A binder for this site had to cover a stretch of largely nonpolar β-strand surface while accommodating the charged side chains, polar groups and aromatic rings of the helices and loops around it. The target was a polymerase beta nucleotidyltransferase domain-containing protein from Hyphomicrobiales, and the binder was a nanobody. All structures and binding effects described here were computed, not measured.

Target sequence: MASRVHSPALRGGLHIDPAVEMAAVRLAEATDAEAIVLFGSRARGDNDGASDWDLCVILPDNVEWGRFTPVTLWPLVSDLGIPIQVVPIRRSVFEEKKTGINNLSHDIARDGVVIHGRPDRTASP

Starting nanobody: QLQLVESGGGLVQAGGSMRLSCAASRNIAMYLMGWHRQAPGKQRELVAKILLKHIEYADSVKGRFTISRDNTKNTVYLQMNSLKVEDTAVYYCAAGYGIDEVDYWGQGTQVTVSS

The two are predicted to dock like this:
Amino acid sequence: MASRVHSPALRGGLHIDPAVEMAAVRLAEATDAEAIVLFGSRARGDNDGASDWDLCVILPDNVEWGRFTPVTLWPLVSDLGIPIQVVPIRRSVFEEKKTGINNLSHDIARDGVVIHGRPDRTASP
Amino acid sequence: QLQLVESGGGLVQAGGSMRLSCAASRNIAMYLMGWHRQAPGKQRELVAKILLKHIEYADSVKGRFTISRDNTKNTVYLQMNSLKVEDTAVYYCAAGYGIDEVDYWGQGTQVTVSS
């Protein structure tokens, strides 16, 4: 049974299925991702048992465009037995959009739970 | 490479409905597809986006607008109901490989909502 867990910056914890941690490792190794961030209802703790595990893959800006898409990343997580959705974004786009209104990047920056890597870059504006 | 052509815009009275279409020149199954809009003097903003099962809407349009797609026709739709004057804008079809990324834009279609 999933519990509602507030994920504060320093205390408390979410129940993270071990398969999600495995997914993050596979994604990081395959993409050289700077971060893998859980978002959506599982990160907020307002999910149910059927909810997807939504993972954002924050990619280095030097990744060749079109190399990593949800379709090309799916095989890395499809055999883990839980419903995982994977979406990529380049670091510079994430940094630009995370302060905007009505961007998924904003929601990820606000509510996301870092599974692997660094959540933010302190680059100028 | 990828070309996006919007259609369906025009003049509509407040409270009315309108459906926009975006025809893509290639298979869109691998793209995050979306609609953005730009009102005069304002920055372009996301309206809706769709990738696989994931759909997101701007707060200002939730419950009134619906994004959908037909992969067999390489077409994305925006159904707009309960239109308001503040929905007046040029609406752009967008495609990208990543979240919040746009790599291809359509030329836009004007939507004008009169009171």

Numbering runs sequentially along each chain, without an antibody scheme. Each round applied swaps to the best nanobody so far, called the baseline, and was judged against it.

Round 1 made the CDR3 swaps Tyr97→Leu/Asp103→Asn, and predicted binding was essentially unchanged. Neither the starting nanobody nor this variant could be placed reliably on the target, so there were no contacts to compare. The starting design remained the baseline.

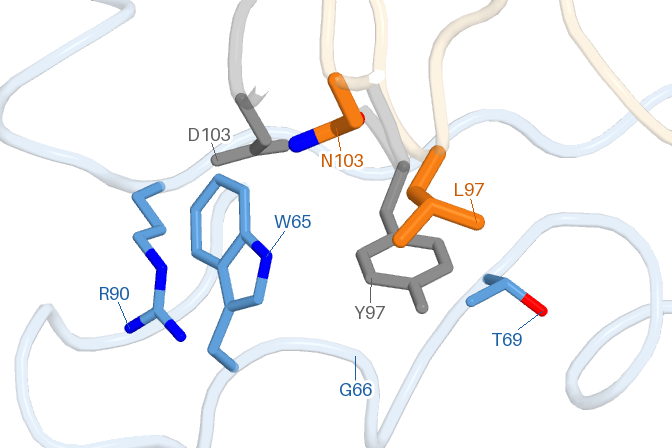
Tyr97→Leu/Asp103→Asn, with old side chains in gray, new ones in orange, and target Trp65, Gly66, Thr69 and Arg90 in blue. In every panel, a dashed line is a polar contact in that particular model; some don't hold up in repeat predictions, and the text doesn't count them.

In round 2, Glu56→Tyr in CDR2 was computed to be favorable. The nanobody now took up a defined position, with the new ring against target Leu104. An aromatic ring plausibly suited that nonpolar side chain better than a carboxylate, which is costly to remove from water. Tyr56 was carried forward.

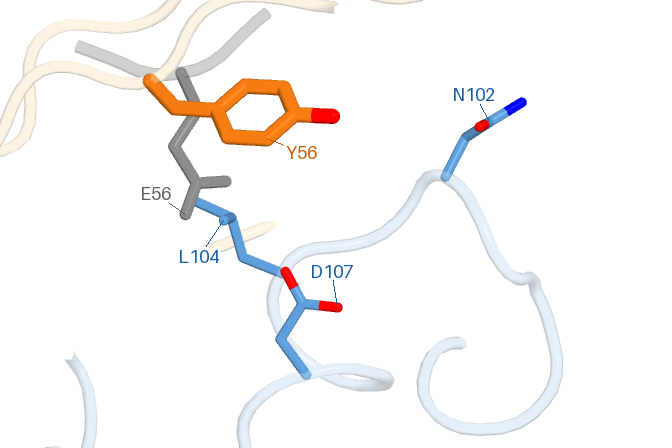
Glu56→Tyr beside target Asn102, Leu104 and Asp107.

Asp100→Ile, in CDR3, scored far below the baseline in round 3. The aspartate had rested against target Lys97, Asn103 and Leu104, hydrogen bonding to the backbone of Leu104 and Ser105 and to the Ser105 side chain. Isoleucine has no polar side-chain atoms to do this, which probably explains why the variant had no dependable placement. Asp100 stayed.

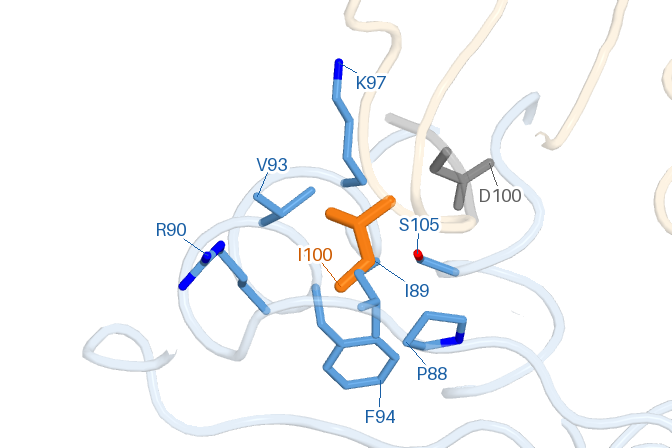
Asp100→Ile laid onto the earlier design's pose, near target Arg90, Val93, Lys97 and Ser105.

Round 4 tried His54→Tyr in CDR2, which scored about level with the baseline. The histidine's hydrogen bond to target Asp54 gave way to packing against target Phe39 and Leu104. Binder Leu51 also reached target Pro70, and binder Tyr56 bonded to the backbone of target Asn102, while binder Lys53 left target Gln85. Gains and losses may have cancelled, and the swap was not kept.

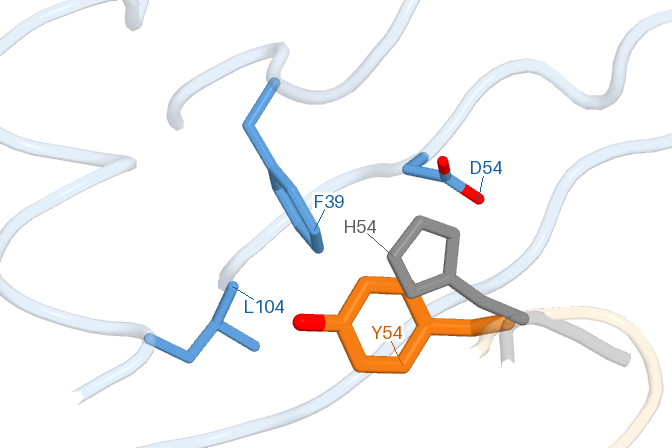
His54→Tyr with target Phe39, Asp54 and Leu104.

The CDR3 pair of round 5, Ile99→Met/Asp100→His, was strongly disfavored by the calculation. Ile99 had sat among target Phe39, Val87, Ile89 and Leu104, its backbone hydrogen bonded to that of target Pro88. The variant found no convincing binding mode and was dropped. Losing the hydrogen bonds of Asp100 could have been enough, so little could be concluded about methionine.

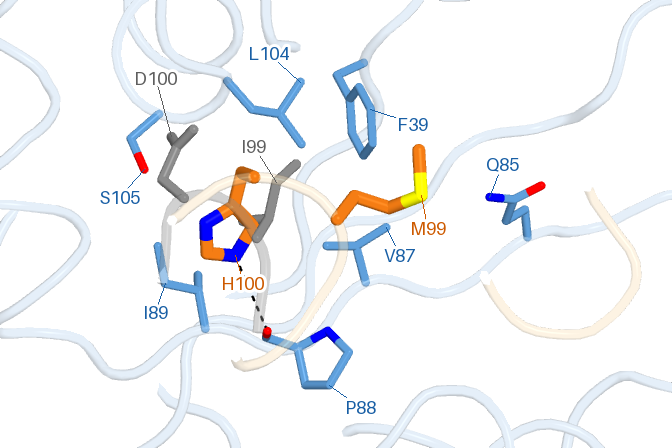
Ile99→Met/Asp100→His among target Phe39, Val87, Pro88, Ile89, Leu104 and Ser105.

Round 6 combined Met30→Glu/Gly98→Ile/Ile99→Tyr/Asp100→Leu across CDR1 and CDR3, and predicted binding was greatly reduced. In the baseline, Met30 lay against target Val71 and Gly98 grazed target Pro88. The swaps put a charge at a nonpolar contact, added bulk to CDR3 and again removed the aspartate. With no reliable complex, these possible causes could not be separated, and all four swaps were discarded.

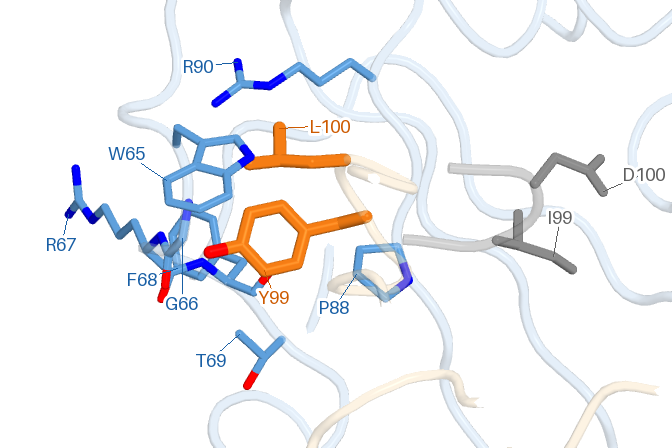
Ile99→Tyr/Asp100→Leu laid onto the earlier design's pose, with target Trp65, Thr69, Pro88 and Arg90.

With Ile99→Val alone in round 7, predicted binding was about the same. The shorter side chain lost target Phe39 but still met Val87, Ile89 and Leu104, and the backbone bond to target Pro88 survived. Binder Lys53 slipped off target Gln85. Either β-branched residue appeared adequate for this nonpolar patch, and the baseline kept isoleucine.

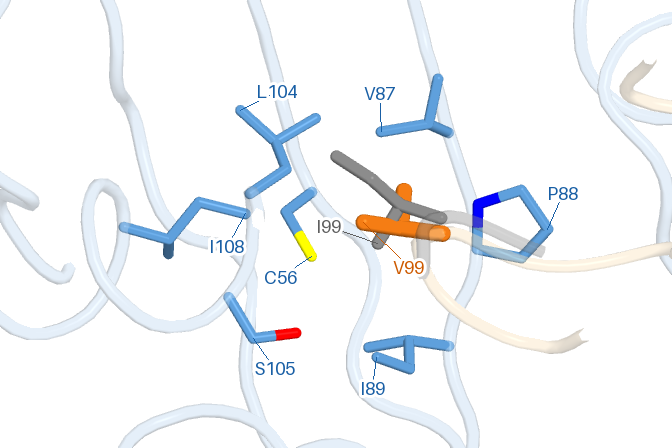
Ile99→Val surrounded by target Val87, Pro88, Ile89, Leu104 and Ile108.

The calculation was similarly indifferent to Met30→Tyr, the CDR1 swap of round 8. Both side chains leaned on target Val71, so the ring found no additional partner, and binder Lys53 again parted from target Gln85. Methionine was retained.

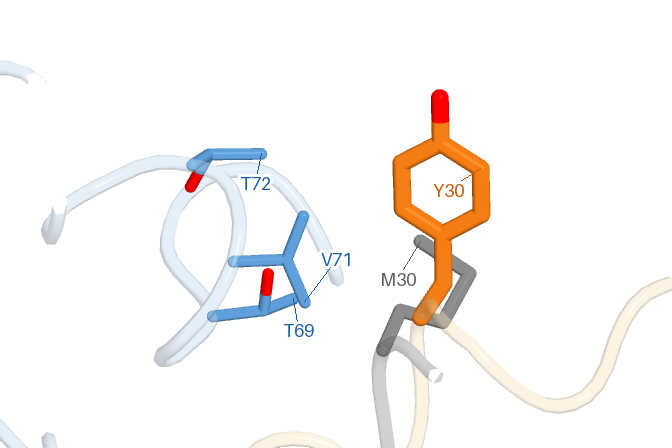
Met30→Tyr next to target Thr69, Val71 and Thr72.

In round 9, His54→Arg/Glu101→Met/Asp103→Ala/Tyr104→Lys, spanning CDR2 and CDR3, was computed to be highly unfavorable. His54 had bonded to target Asp54, Glu101 had touched target Val93 and Asp103 target Trp65, while binder Tyr104 had no consistent partner. The variant could not be positioned with confidence and was rejected. Keeping Asp100 was evidently not sufficient, although no single swap could be blamed.

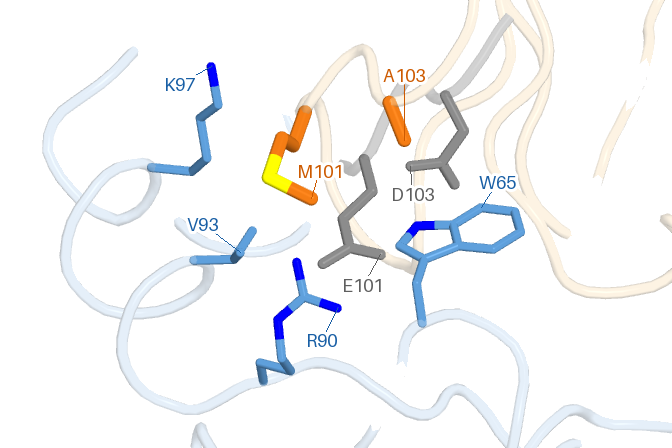
Glu101→Met/Asp103→Ala with target Trp65, Arg90, Val93 and Lys97.

Round 10 introduced Leu52→Thr/Asp100→Trp/Asp103→Leu/Tyr104→Val into the same two loops and scored far below the baseline. Leu52 had packed against target Pro70 and Gln85, but the variant gave no trustworthy structure for comparison. A bulky indole seemed a poor substitute for the compact carboxylate beside target Leu104 and Ser105, though the other swaps may have contributed. None was kept.

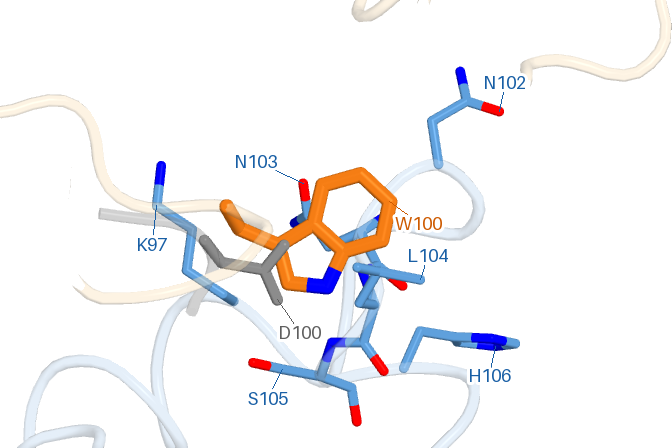
Asp100→Trp laid onto the earlier design's pose, by target Lys97, Asn103, Leu104 and Ser105.

Tyr56→Phe/Tyr97→Phe left predicted binding roughly unchanged in round 11. In CDR2, Phe56 held on to target Leu104 and added Phe39. In CDR3, Phe97 covered target Trp65, Gly66 and Thr69 just as tyrosine had. Binder His54 also gained packing and a hydrogen bond with target Asp52. The rings seemed to matter more than their hydroxyls in this background, and the baseline stood.

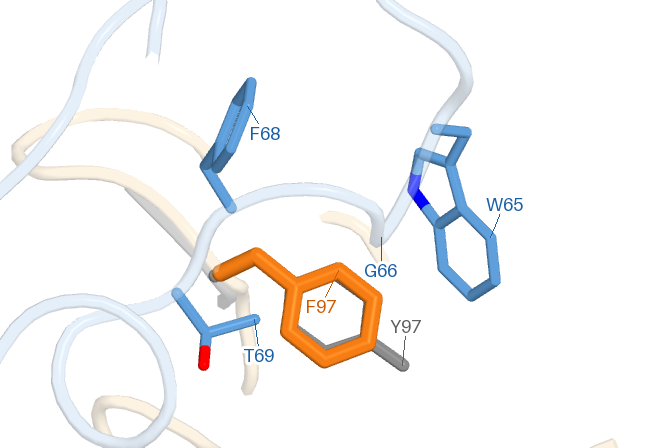
Tyr97→Phe against target Trp65, Gly66, Phe68 and Thr69.

Round 12 changed all three CDRs with Ala29→Gly/Leu52→Phe/Lys53→Asn/Ile99→Val, and the calculation favored it. Position 52 exchanged target Pro70 for Val87 while keeping Gln85, laying a ring on the strand. Val99 exchanged target Phe39 for Ile108 and preserved its other contacts. Gly29 and Asn53 had no lasting partners, whereas Ala29 had brushed target Val71 and Lys53 had met target Gln85.

Elsewhere, binder Met30 reached target Trp74, binder Lys49 hydrogen bonded to target Asn103, and binder His54 met target Phe39. Valine alone had been neutral, which pointed toward the other swaps or their combination without singling one out. All four entered the baseline.

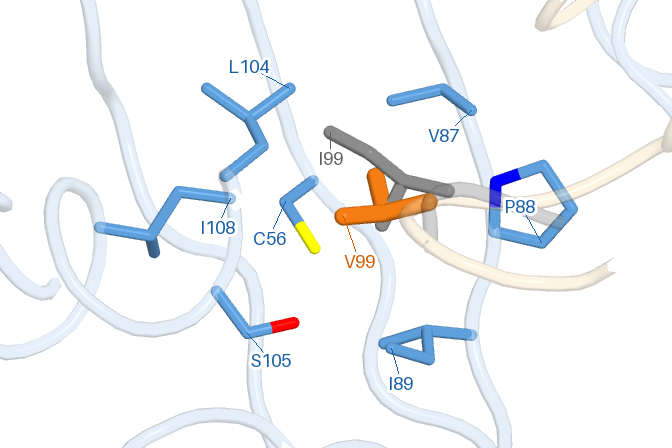
Ile99→Val with target Cys56, Val87, Pro88, Ile89, Leu104 and Ile108.

In round 13, Glu101→Ile in CDR3 was computed to be about neutral. The glutamate had packed against target Trp65, Ile89 and Val93 and held target Arg90 through a salt bridge and a bond to its backbone. Isoleucine kept only Val93. Binder Tyr97 shifted from target Gly66 to Pro70, and binder Val99 added target Ser105. The polar links may have done little more than repay their desolvation cost. Glu101 remained.

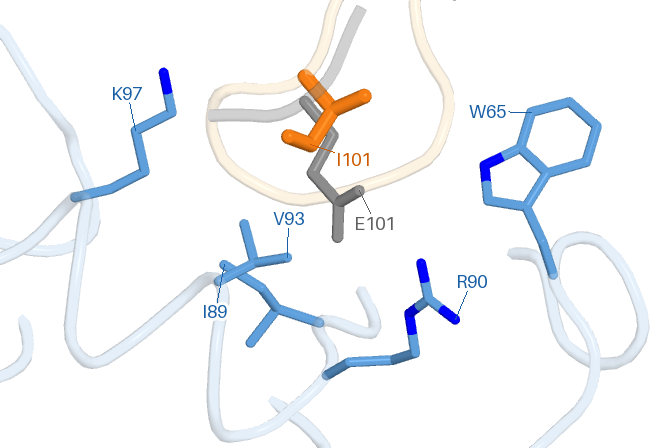
Glu101→Ile near target Trp65, Ile89, Arg90 and Val93.

The CDR2 swaps Leu51→Gly/Tyr56→Glu sharply reduced predicted binding in round 14. Leu51 had covered target Val87 and Leu104, and Tyr56 by now lay along target Asn102, Asn103, Leu104 and Asp107, hydrogen bonding to the last. The variant had no well-defined position and was set aside. Glutamate probably both uncovered target Leu104 and repelled Asp107, consistent with round 2, while glycine may have cost further packing.

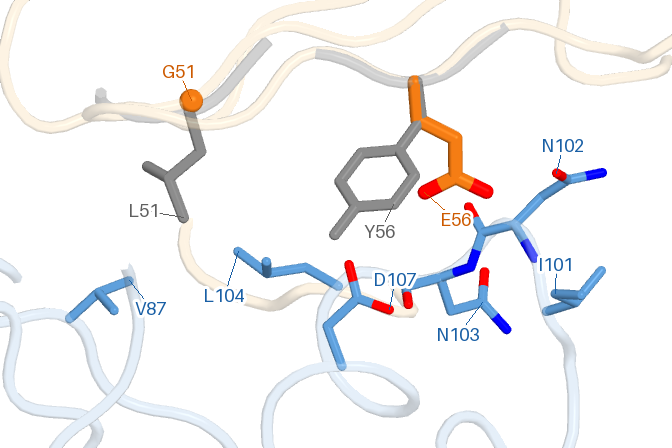
Leu51→Gly/Tyr56→Glu laid onto the earlier design's pose, with target Val87, Asn102, Leu104 and Asp107.

Round 15, Phe52→Met/Val99→Ile, scored below the baseline. Met52 left target Gln85 and Val87 on the strand for Pro70, Val71 and Trp74 on a helix, and Ile99 lacked valine's contact with target Ile108. Binder Lys49 lost its bond to target Asn103, and binder His54 came away from target Phe39 and Leu104. Since isoleucine and valine had earlier been interchangeable, losing the ring was the likelier cause. Neither swap was adopted.

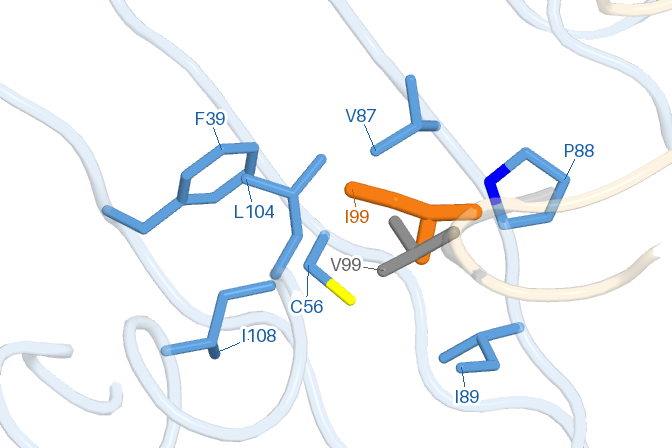
Val99→Ile among target Phe39, Val87, Pro88, Ile89, Leu104 and Ile108.

Leu51→Val/Tyr97→Thr was disfavored by the calculation in round 16. Val51 still reached target Leu104 but not Val87, and Thr97 kept target Thr69 but not Trp65 or Gly66. Binder Phe52 gained target Val86, yet binder Lys49 and Tyr56 both lost target Asn103, and binder Val99 lost target Ile108. The smaller side chains apparently loosened the interface between them, and the baseline was kept.

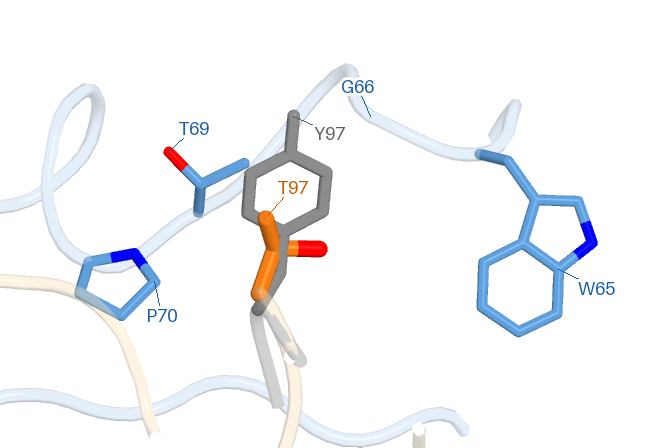
Tyr97→Thr beside target Trp65, Gly66, Thr69 and Pro70.

Round 17 paired Asn53→Gly/Tyr97→Phe, which was computed to be unfavorable. Position 53 had no regular target contact either way, while Phe97 kept target Trp65 and Thr69 but lost Gly66. In CDR2, binder Lys49, His54 and Tyr56 lost contact with target Asn103, Leu104 and Asn102, respectively. Phe97 had been tolerated in round 11, so glycine may have made CDR2 too flexible, though this was not tested alone. The pair was dropped.

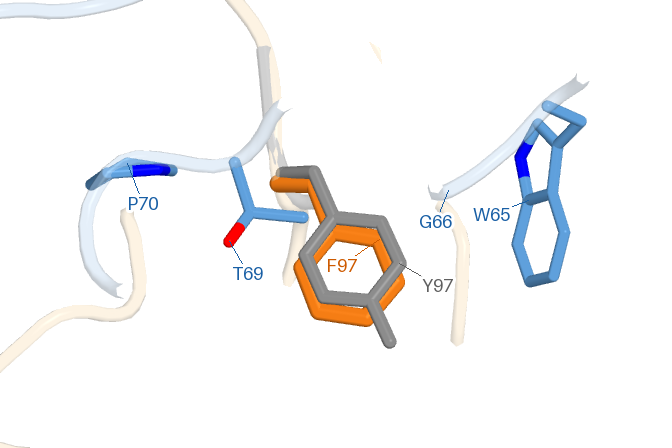
Tyr97→Phe with target Trp65, Gly66, Thr69 and Pro70.

In round 18, Tyr31→Asn/His54→Tyr, in CDR1 and CDR2, greatly improved predicted binding. Tyr54 packed against target Phe39, Gly40, Asp54 and Leu104 and, unlike in round 4, preserved the hydrogen bond to Asp54. Asn31 gave up tyrosine's contact with target Val71, while binder Leu51 lost target Leu104 and binder Tyr97 lost target Trp65. Combining broad packing with a polar bond may have helped. However, His54→Tyr had been neutral on an earlier baseline, so the gain could also have depended on Asn31 or the round 12 swaps. Both swaps were kept.

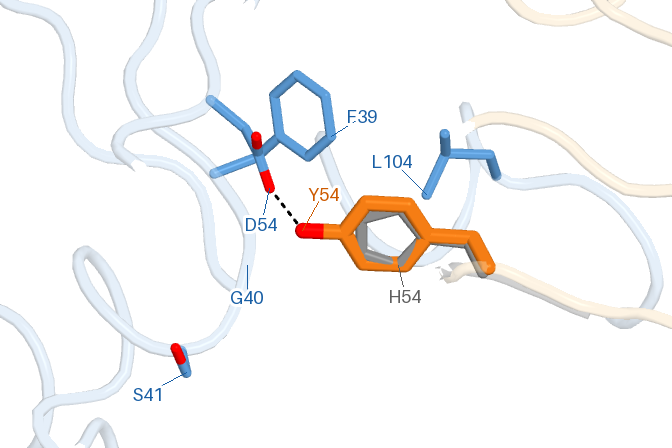
His54→Tyr with target Phe39, Gly40, Ser41, Asp54 and Leu104.

The round 18 design was the best overall, scoring far above the start with a confidently predicted interface. It carried Ala29→Gly/Tyr31→Asn/Leu52→Phe/Lys53→Asn/His54→Tyr/Glu56→Tyr/Ile99→Val.

Final nanobody: QLQLVESGGGLVQAGGSMRLSCAASRNIGMNLMGWHRQAPGKQRELVAKILFNYIYYADSVKGRFTISRDNTKNTVYLQMNSLKVEDTAVYYCAAGYGVDEVDYWGQGTQVTVSS

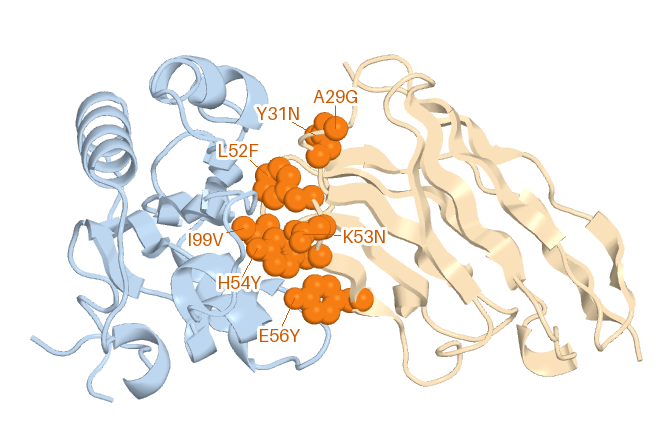
The whole final complex, with the target in pale blue, the binder in pale orange and side chains that differ from the start as orange spheres.

In CDR3, the predictions favored aspartate at binder position 100, bonding to target Leu104 and Ser105, next to valine or isoleucine at 99 for the patch formed by target Val87, Ile89 and Leu104. An aromatic residue at binder position 97 appeared to suit the loop around target Thr69. Binder Glu101 and Asp103 met target Arg90 and Trp65, though the salt bridge was dispensable.

In CDR2, the predictions favored rings: phenylalanine at 52 over target Gln85 and Val87, tyrosine at 54 by target Phe39 and Asp54, and tyrosine or phenylalanine at 56 against target Leu104. Only the benefit of Tyr56 was isolated by a single swap. Binder Lys49 added hydrogen bonds, with Leu51 and CDR1's Met30 supplying nonpolar cover.

The clearest changes to avoid were replacing binder Asp100 with a nonpolar or bulky residue and placing glutamate at binder position 56. On the weaker evidence of combined swaps, the predictions also disfavored small side chains at binder positions 51 and 97, methionine at 52 and glycine at 53.